Designing a minibinder against a DUF6705 domain protein

The binder covered a broad surface of a DUF6705 domain-containing protein from Chryseobacterium, where strands and their neighboring loops presented aromatic and aliphatic side chains among charged ones. It was a helical minibinder of 80 residues that met the target mainly through its first and third helices.

Target sequence: MKTFLTSIATLLTISIHAQKVLPLHSNEARVYDGTYYKDLDNELTPYIGTWKGSWGDKTIYLELRKIKEPLTSKSGKTTYTDRIFGERKIVTSNGSVIVDRITNFSQTDPEFFGPFTSWKDKKTKLLEFHPKDMCTAYVILDINFLNTEKTKLSLSSKSDLLSLGSPTAFDESKCSKVKDLTQGTNSAILNFPREIVLVKQ

Starting binder: MFFRFRDDLDKTERMEYLIFELRYMIRQLSKNGSLSKEEIKEFKEAFAKLMKLYEEVRDDPDFDFSEFERFMERIEFFLF

Structure prediction before any mutation:
């Protein structure tokens, strides 16, 4: 009886130590295979939901979700981190749908990804925006709550300039949009405003 | 060309874009299992520029580099 219970307790202890869970902002330097950097303080929760705003005659919906993102090293080791993934839907005033990535929300390759803390001012949060129809072009957005209830947020770009993940993004043989990238403004090219206020639905 | 827009940004914006570029390449490594020779070259160049900028501003008390420093401490895990 005691030997059996001791063996069960030992097996349970081993199972409990199978995955390391750390806070999202852990300062621990060593990274272990299987580690989960989890949002234990629920700082990501206020972002979750469907957000709605206007841009000219268009309505923009942004759906934000908390996703446990896996990242796999070159040697095949994996860590997990809680992130916000986002997808958009844009509708014109007459009801035409220009883009809808919300219906088939990507769990692995979203257009919006973050948040990250700006090192510049200790509290500004950043979101990567990777429009899927613009090759590897992207923009970095400031994401800020505008009220204490966290029912309004703003997205804004600090610059009109696109950041590009690769020099080959402007190779016409690899990106059919290359002429659009060189001829227009970021808002026209991205079909997304430089600044927008969104209200939680 | 658009590839040179990062060099005319202020120092803080350049660091933020370099960090995002390195994160993008780590995500590509995670999906594909490897980086191309061109991607490895771009990674090394972005990393070198980022470290040079960081050394110039690391002691400025107005900045919080904790998230950057955690990223730098963990980057080797993904590369090996």
């Amino acid at each position: 009886m005691k030997t059996f219970l001791t063996s069960i307790a030992t097996l349970l202890t081993i199972s409990i130590h199978a995955q390391k869970v750390l806070p999202l902002h852990s300062n621990e330097a060593r990274v272990y295979d299987g580690t989960y950097y989890k949002d234990l303080d629920n700082e990501l929760t206020p972002y979750i939901g469907t957000w709605k705003g206007s841009w000219g005659d268009k309505t923009i919906y942004l759906e934000l979700r908390k996703i446990k993102e896996p990242l796999t090293s070159k040697s095949g080791k994996t860590t997990y981190t809680d992130r916000i993934f986002g997808e958009r839907k844009i509708v014109t005033s007459n009801g035409s749908v220009i883009v809808d990535r919300i219906t088939n929300f990507s769990q692995t390759d979203p257009e919006f990804f973050g948040p990250f803390t700006s090192w510049k001012d200790k509290k500004t949060k950043l979101l990567e925006f990777h429009p899927k129809d613009m090759c590897t072009a992207y923009v970095i957005l400031d994401i800020n709550f505008l009220n204490t209830e966290k029912t309004k947020l703003s997205l804004s770009s600090k610059s009109d300039l696109l950041s590009l993940g690769s020099p080959t993004a402007f190779d016409e043989s690899k990106c059919s949009k290359v002429k659009d990238l060189t001829q227009g403004t970021n808002s026209a090219i991205l079909n997304f405003p430089r600044e927008i206020v969104l209200v939680k639905q | 060309m658009f590839f040179r827009f990062r060099d005319d940004l202020d120092k803080t914006e350049r660091m933020e874009y370099l960090i995002f570029e390195l994160r993008y390449m780590i995500r590509q490594l995670s999906k594909n299992g490897s980086l191309s020779k061109e991607e490895i070259k771009e990674f090394k160049e972005a990393f070198a520029k980022l470290m040079k900028l960081y050394e110039e501003v690391r002691d400025d008390p107005d900045f919080d580099f904790s998230e950057f420093e955690r990223f730098m401490e963990r980057i080797e895990f993904f590369l090996f």

All structures and effects on binding were computed estimates, untested by experiment. Each design added substitutions to the best design so far, initially the starting binder.

The first design was R27→N + F80→E. Binder R27 had lain against target F113 and formed a salt bridge with E128, while F80 had hydrogen-bonded to target S75 through its backbone. Relative to the starting binder, the pair made a poorer predicted binder. E80 kept the backbone bonds, but N27 only grazed the target and the binder shifted. Asparagine probably lacked the reach of arginine.

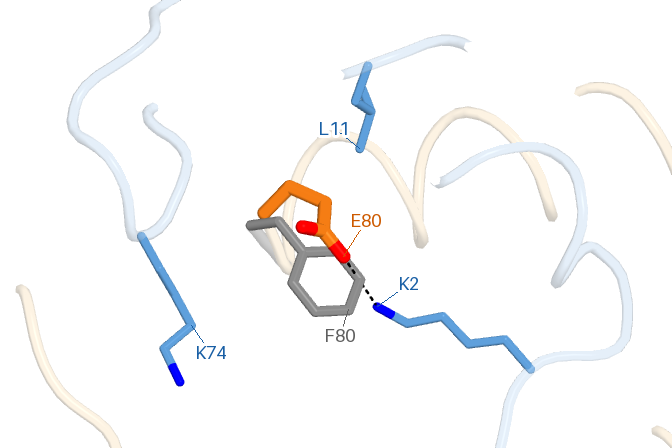
F80→E near target K2, L11 and K74, with the old side chain gray, the new one orange and target residues blue. Only one of the repeated predictions is pictured each time, with dashes for its possible hydrogen bonds; the description keeps to bonds found in a majority of the models.

In R27→Y + S30→H + F78→L, R27 changed along with S30, which had touched target L71 and hydrogen-bonded to the T72 backbone, and F78, which had contacted target L71, S73 and K74. Carrying these, the binder was predicted to be much weaker than the best design so far. It could not be placed reliably, so its contacts were unknown. Rings at 27 and 30 may have crowded the site.

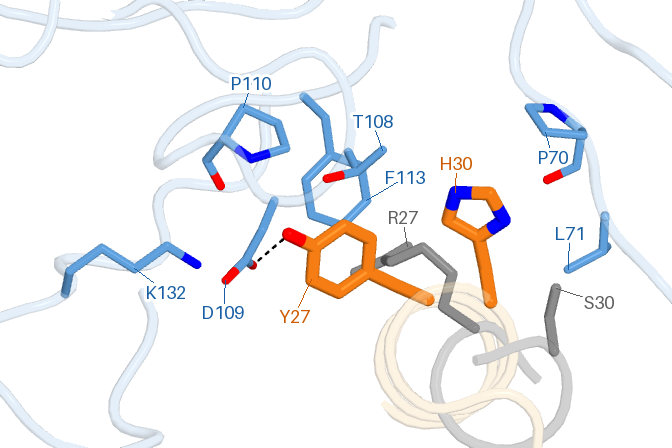
R27→Y and S30→H near target L71, T108, D109 and F113.

F2→N + E67→V replaced F2, which had brushed target L164, and E67, which had met target F116 and the T117 backbone. Should these be adopted, the model suggested, the target would be held about equally tightly. N2 had no lasting contact, and V67 leaned on target W119. Binder R27 lost its salt bridge to E128, so that pairing seemed dispensable.

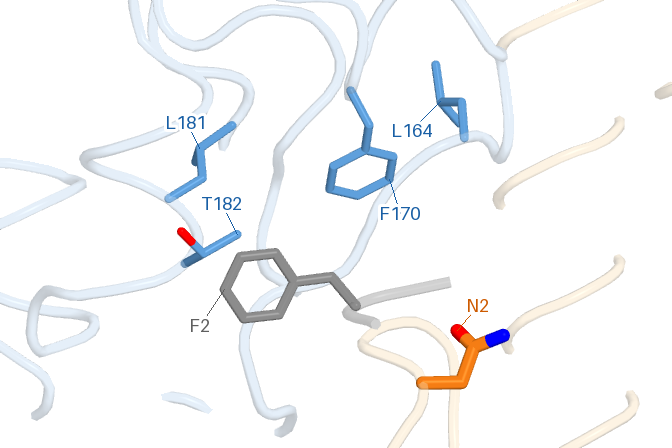
F2→N near target L164, F170, L181 and T182.

Next came K31→T + P61→W + D64→T. K31 had formed a salt bridge with target D109, P61 a backbone hydrogen bond to K122, and D64 contacts with W119 and K122. Relative to the best design so far, these made a poorer binder in the model. W61 reached target W119, but neither threonine engaged the target, and the new ring apparently could not make up for that.

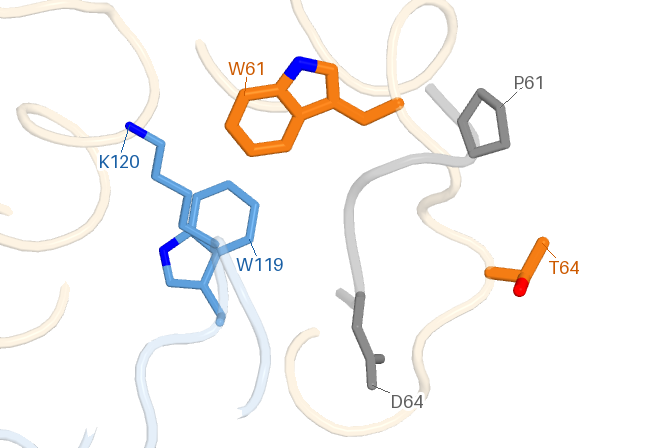
D64→T and P61→W near target W119 and K120, with the old binder overlaid on the new pose.

F2→W + F3→V + D62→L altered F3, which had rested on target L164 and F170, and two residues at the fringe of the interface. So changed, the binder was probably no different in predicted strength. W2 made a backbone hydrogen bond with target G165, V3 skimmed L162 and S163, and L62 stayed clear. These loop side chains seemed to contribute little.

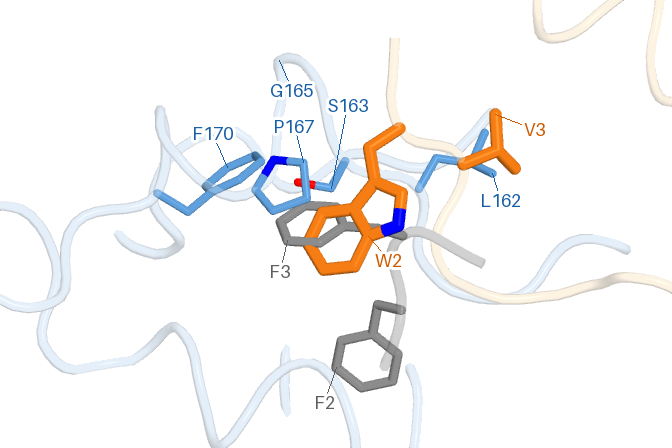
F2→W and F3→V near target L162, S163, G165 and F170, with the old binder overlaid on the new pose.

In F2→Y + I19→L + F63→D, the main contact at stake was that of F63 with target W119 and K120, as F2 and I19 had made only glancing ones. Were these adopted, the predicted hold would stay about the same. Y2 grazed target S163, while L19 and D63 made no stable contact, suggesting that the ring at 63 was not essential.

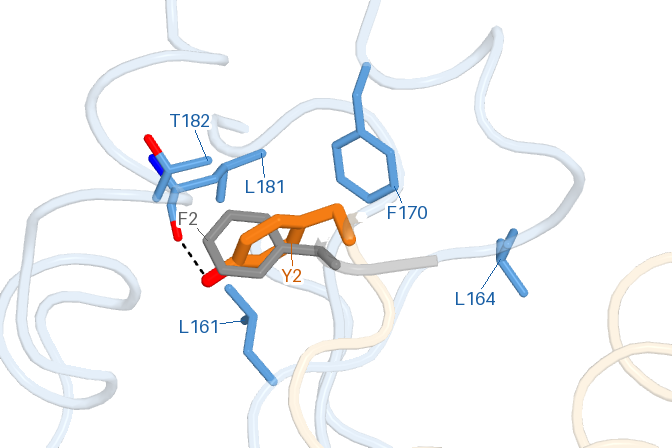
F2→Y near target L161, L164, F170 and L181.

R27→L + S30→Q returned to the arginine beside target F113 and E128 and the serine beside L71 and T72. Relative to the best design so far, the pair made a far poorer predicted binder, with no trustworthy placement on the target. Both designs that replaced R27 and enlarged S30 had ended this way, suggesting a need for long reach at 27, a small side chain at 30, or both.

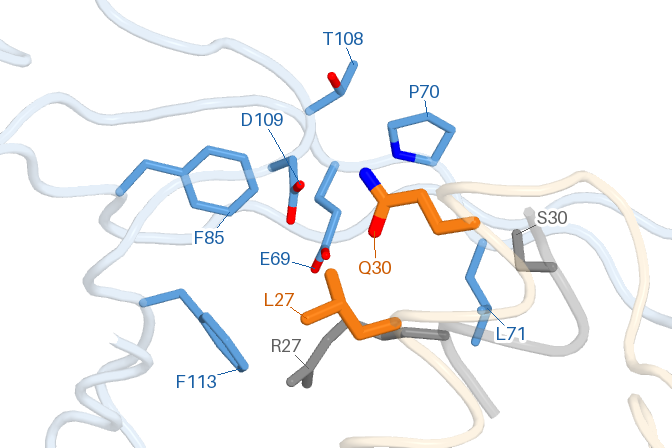
S30→Q and R27→L near target E69, L71, T108 and F113.

L9→M + R23→H + K31→L changed residues that had, respectively, brushed target L161, lain on F116 and paired with D109. Carrying them, the binder was predicted to be stronger, and it became the best design so far. H23 stayed on target F116, L31 settled against T108 and D109, and M9 lay free. The binder shifted, its R27 trading target E128 for L71 and the T108 backbone, and its D64 forming a salt bridge with target K122. This reseating may have explained the gain, though no substitution was tested alone.

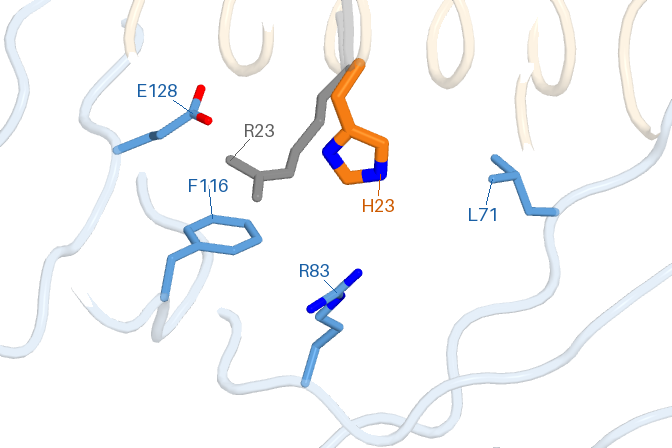
R23→H near target L71, R83, F116 and E128.

In F2→V + M25→R + L29→I, F2 had now been resting on target S163 and F170, M25 had had no regular partner, and L29 had grazed K74. Should these be adopted, the target was expected to be held more weakly. V2 lost contact, R25 and I29 only skimmed the surface, and the salt bridge from binder D64 disappeared. Since position 2 had tolerated varied residues, the helix substitutions were likelier causes.

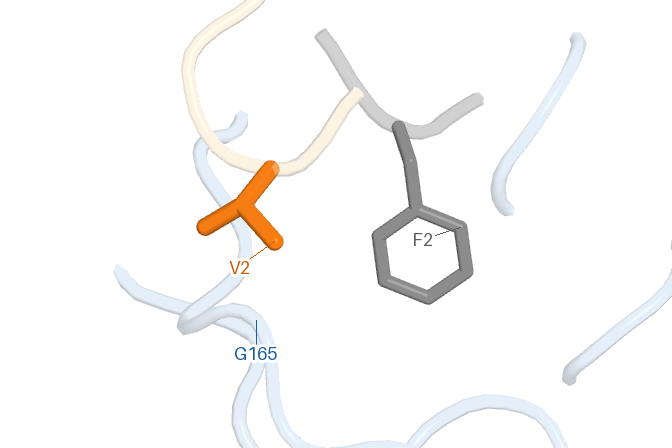
F2→V near target G165, with the old binder overlaid on the new pose.

Y17→W + F20→W + E21→D altered the middle of the first helix. Y17 had touched target I140 and L162, F20 had covered F116, L126, E128 and I140, and E21 had met L164. Relative to the best design so far, the result was a poorer computed binder. W17 gained target Y138 and V139, and D21 hydrogen-bonded to Y138, but both W20 and binder H23 lost F116. The tryptophans may have been too bulky to let the helix lie there.

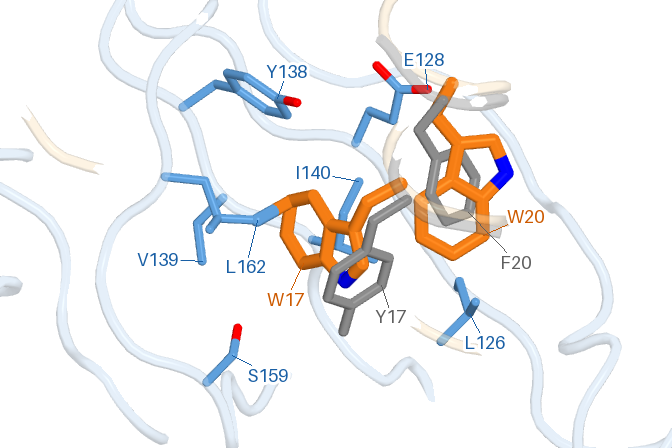
F20→W and Y17→W near target L126, E128, Y138 and I140.

R6→W + F20→V + F78→L removed the hydrogen bond from R6 to the target K158 backbone, the ring of F20 over F116 and I140, and the ring of F78 along L71 to S73. With these, the binder was predicted to be much weaker. W6 found no partner, V20 lost target F116, and L78 kept L71 and S73 but lost the backbone bond to K74. The binder moved, and its D10 and E13 lost salt bridges to target K120. Valine was perhaps too short at 20, although any of the substitutions could have contributed.

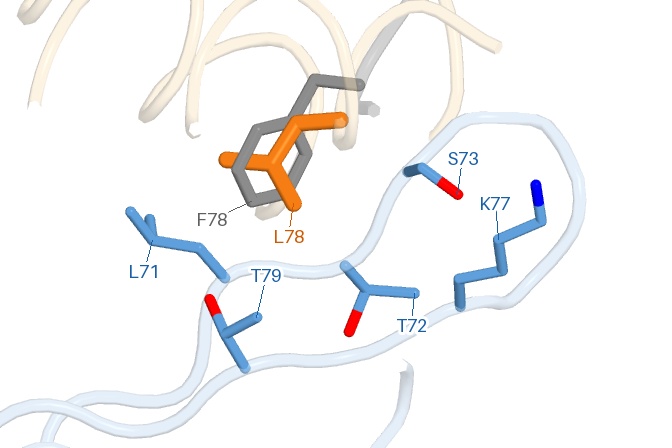
F78→L near target L71, T72, S73 and T79.

F20→L + E21→H again replaced the ring over target F116 and I140, along with the glutamate beside L164. Were the pair adopted, the modeled hold would be tighter, and it was carried forward as the best design so far. L20 retained target F116 and I140, while H21 kept L164 and both leaned on and hydrogen-bonded to Y138. Leucine plausibly fitted where tryptophan and valine had not. D21 had also bonded to Y138 in a weaker design, so that bond alone did not ensure a gain.

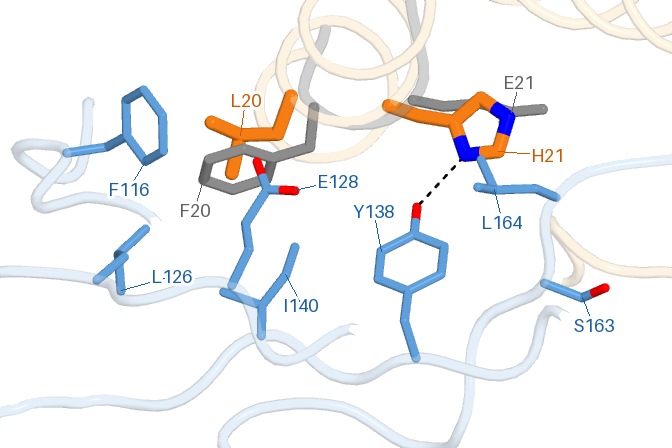
F20→L and E21→H near target F116, Y138, I140 and L164.

In E13→D + E67→G + F78→Y, E13 had paired with target K120, E67 had touched W119, and F78 had lain along L71 to K74 and T79. Relative to the best design so far, these made a roughly equivalent predicted binder. D13 kept the salt bridge, G67 lost contact, and Y78 added a hydrogen bond to target T79. The aspartate and tyrosine probably preserved enough of the original chemistry.

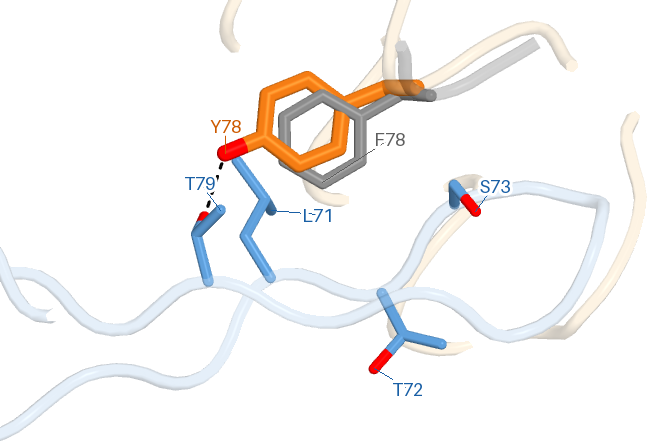
F78→Y near target L71, T72, S73 and T79.

F2→G + F78→V removed rings that had lain against target S163, G165 and S166 and against L71 to S73 and T79. Carrying both, the binder was probably no different in modeled strength. G2 hardly met the target, while V78 kept L71 and the backbone bond to K74. That bond may have mattered more than the ring, and small size alone could not explain the outcomes with leucine at 78.

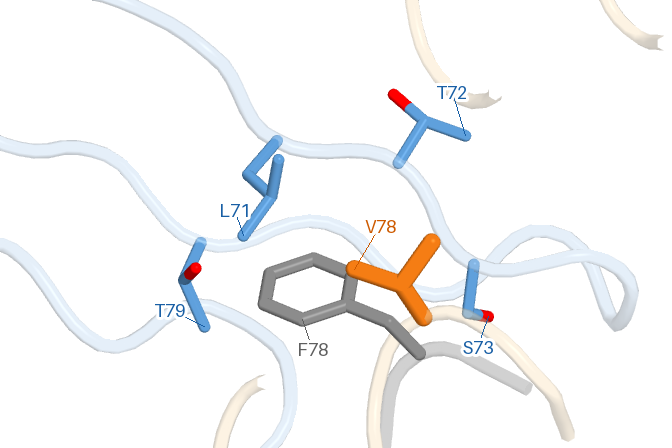
F78→V near target L71, T72, S73 and T79.

T12→L + H23→E + R70→K changed residues that had rested on target W119, F116 and A29, respectively. Should these be adopted, the target was predicted to be held more tightly, making this the best design so far. K70 kept target A29 and added E28 and a hydrogen bond to the S26 backbone, whereas L12 only brushed W119 and E23 lost contact. Lysine plausibly suited that acidic loop, but its share of the gain was not isolated.

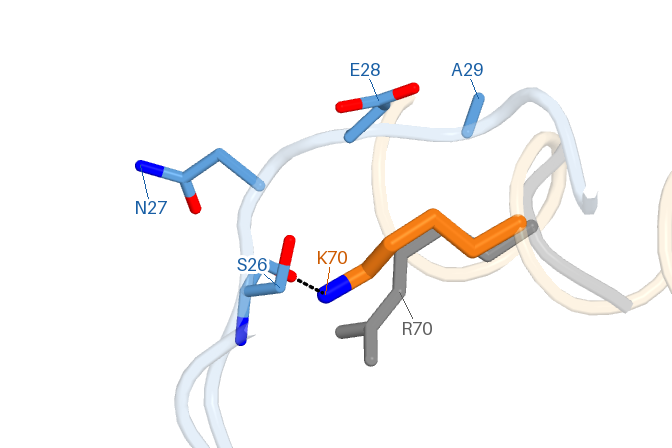
R70→K near target S26, N27, E28 and A29.

E13→S + Y17→L replaced a salt bridge to target K120 and a ring against I140 and S159. Relative to the best design so far, the pair made an equivalent binder by prediction. S13 hydrogen-bonded to target K120 and L17 just reached I140, suggesting that neither the charge nor the ring was required.

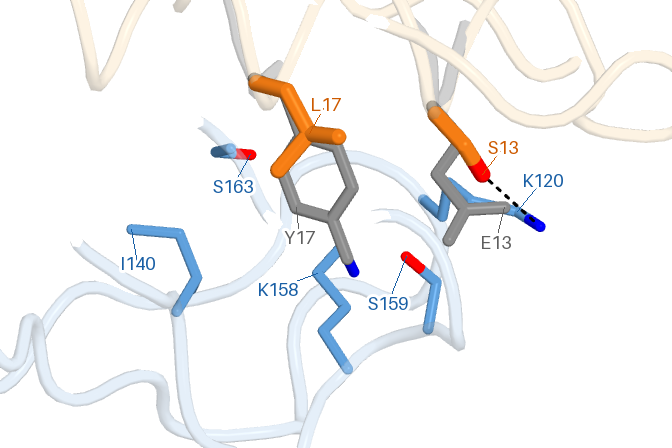
Y17→L and E13→S near target K120, I140 and S159.

In F2→W + R6→K, F2 had grazed target S163 and R6 had bonded to the K158 backbone. Carrying these, the binder was expected to be about as strong as before. W2 lay against target S166 and P167, while K6 lost the bond and brushed D160. This end of the binder again seemed permissive.

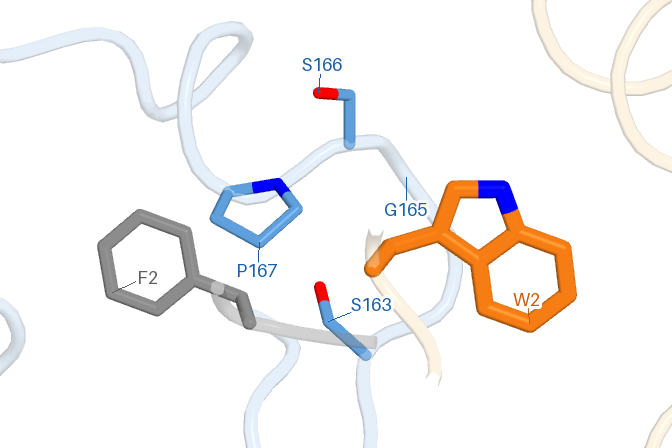
F2→W near target S163, G165, S166 and P167, with the old binder overlaid on the new pose.

The best design overall came from T12→L + H23→E + R70→K, and it retained L9→M + K31→L and F20→L + E21→H from earlier gains. It was predicted to bind far better than the starting binder, with a confidently modeled interface.

Final binder: MFFRFRDDMDKLERMEYLILHLEYMIRQLSLNGSLSKEEIKEFKEAFAKLMKLYEEVRDDPDFDFSEFEKFMERIEFFLF

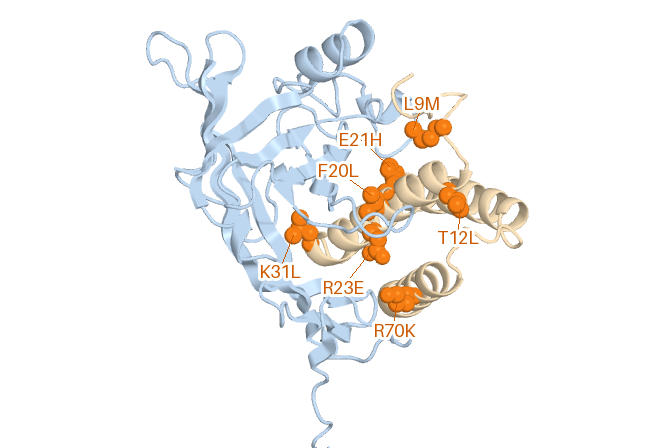
The final complex, with the target pale blue, the binder pale orange and side chains that differ from the start as orange spheres.

The predictions favored a first helix with a medium-sized hydrophobic residue, leucine, at 20 over target F116 and I140, and histidine at 21 beside Y138 and L164. Further along, they favored arginine at 27 reaching target E69, L71 and F113, a small serine at 30 against L71 and T72, and leucine at 31 by T108 and D109. Binder M15, E16 and I19 lay against target W119, while acidic D10, E13 and D64 met target K120 and K122. On the third helix, the models favored lysine at 70 by target S26 to A29 and a residue at 78 that preserved the backbone bond to K74, beside the broad contacts of the unchanged F77.

Binder positions 2, 13 and 67 appeared tolerant. The predictions argued against replacing R27, especially while enlarging S30, and against tryptophan or valine at 20, although every one of these substitutions was judged in combination with others.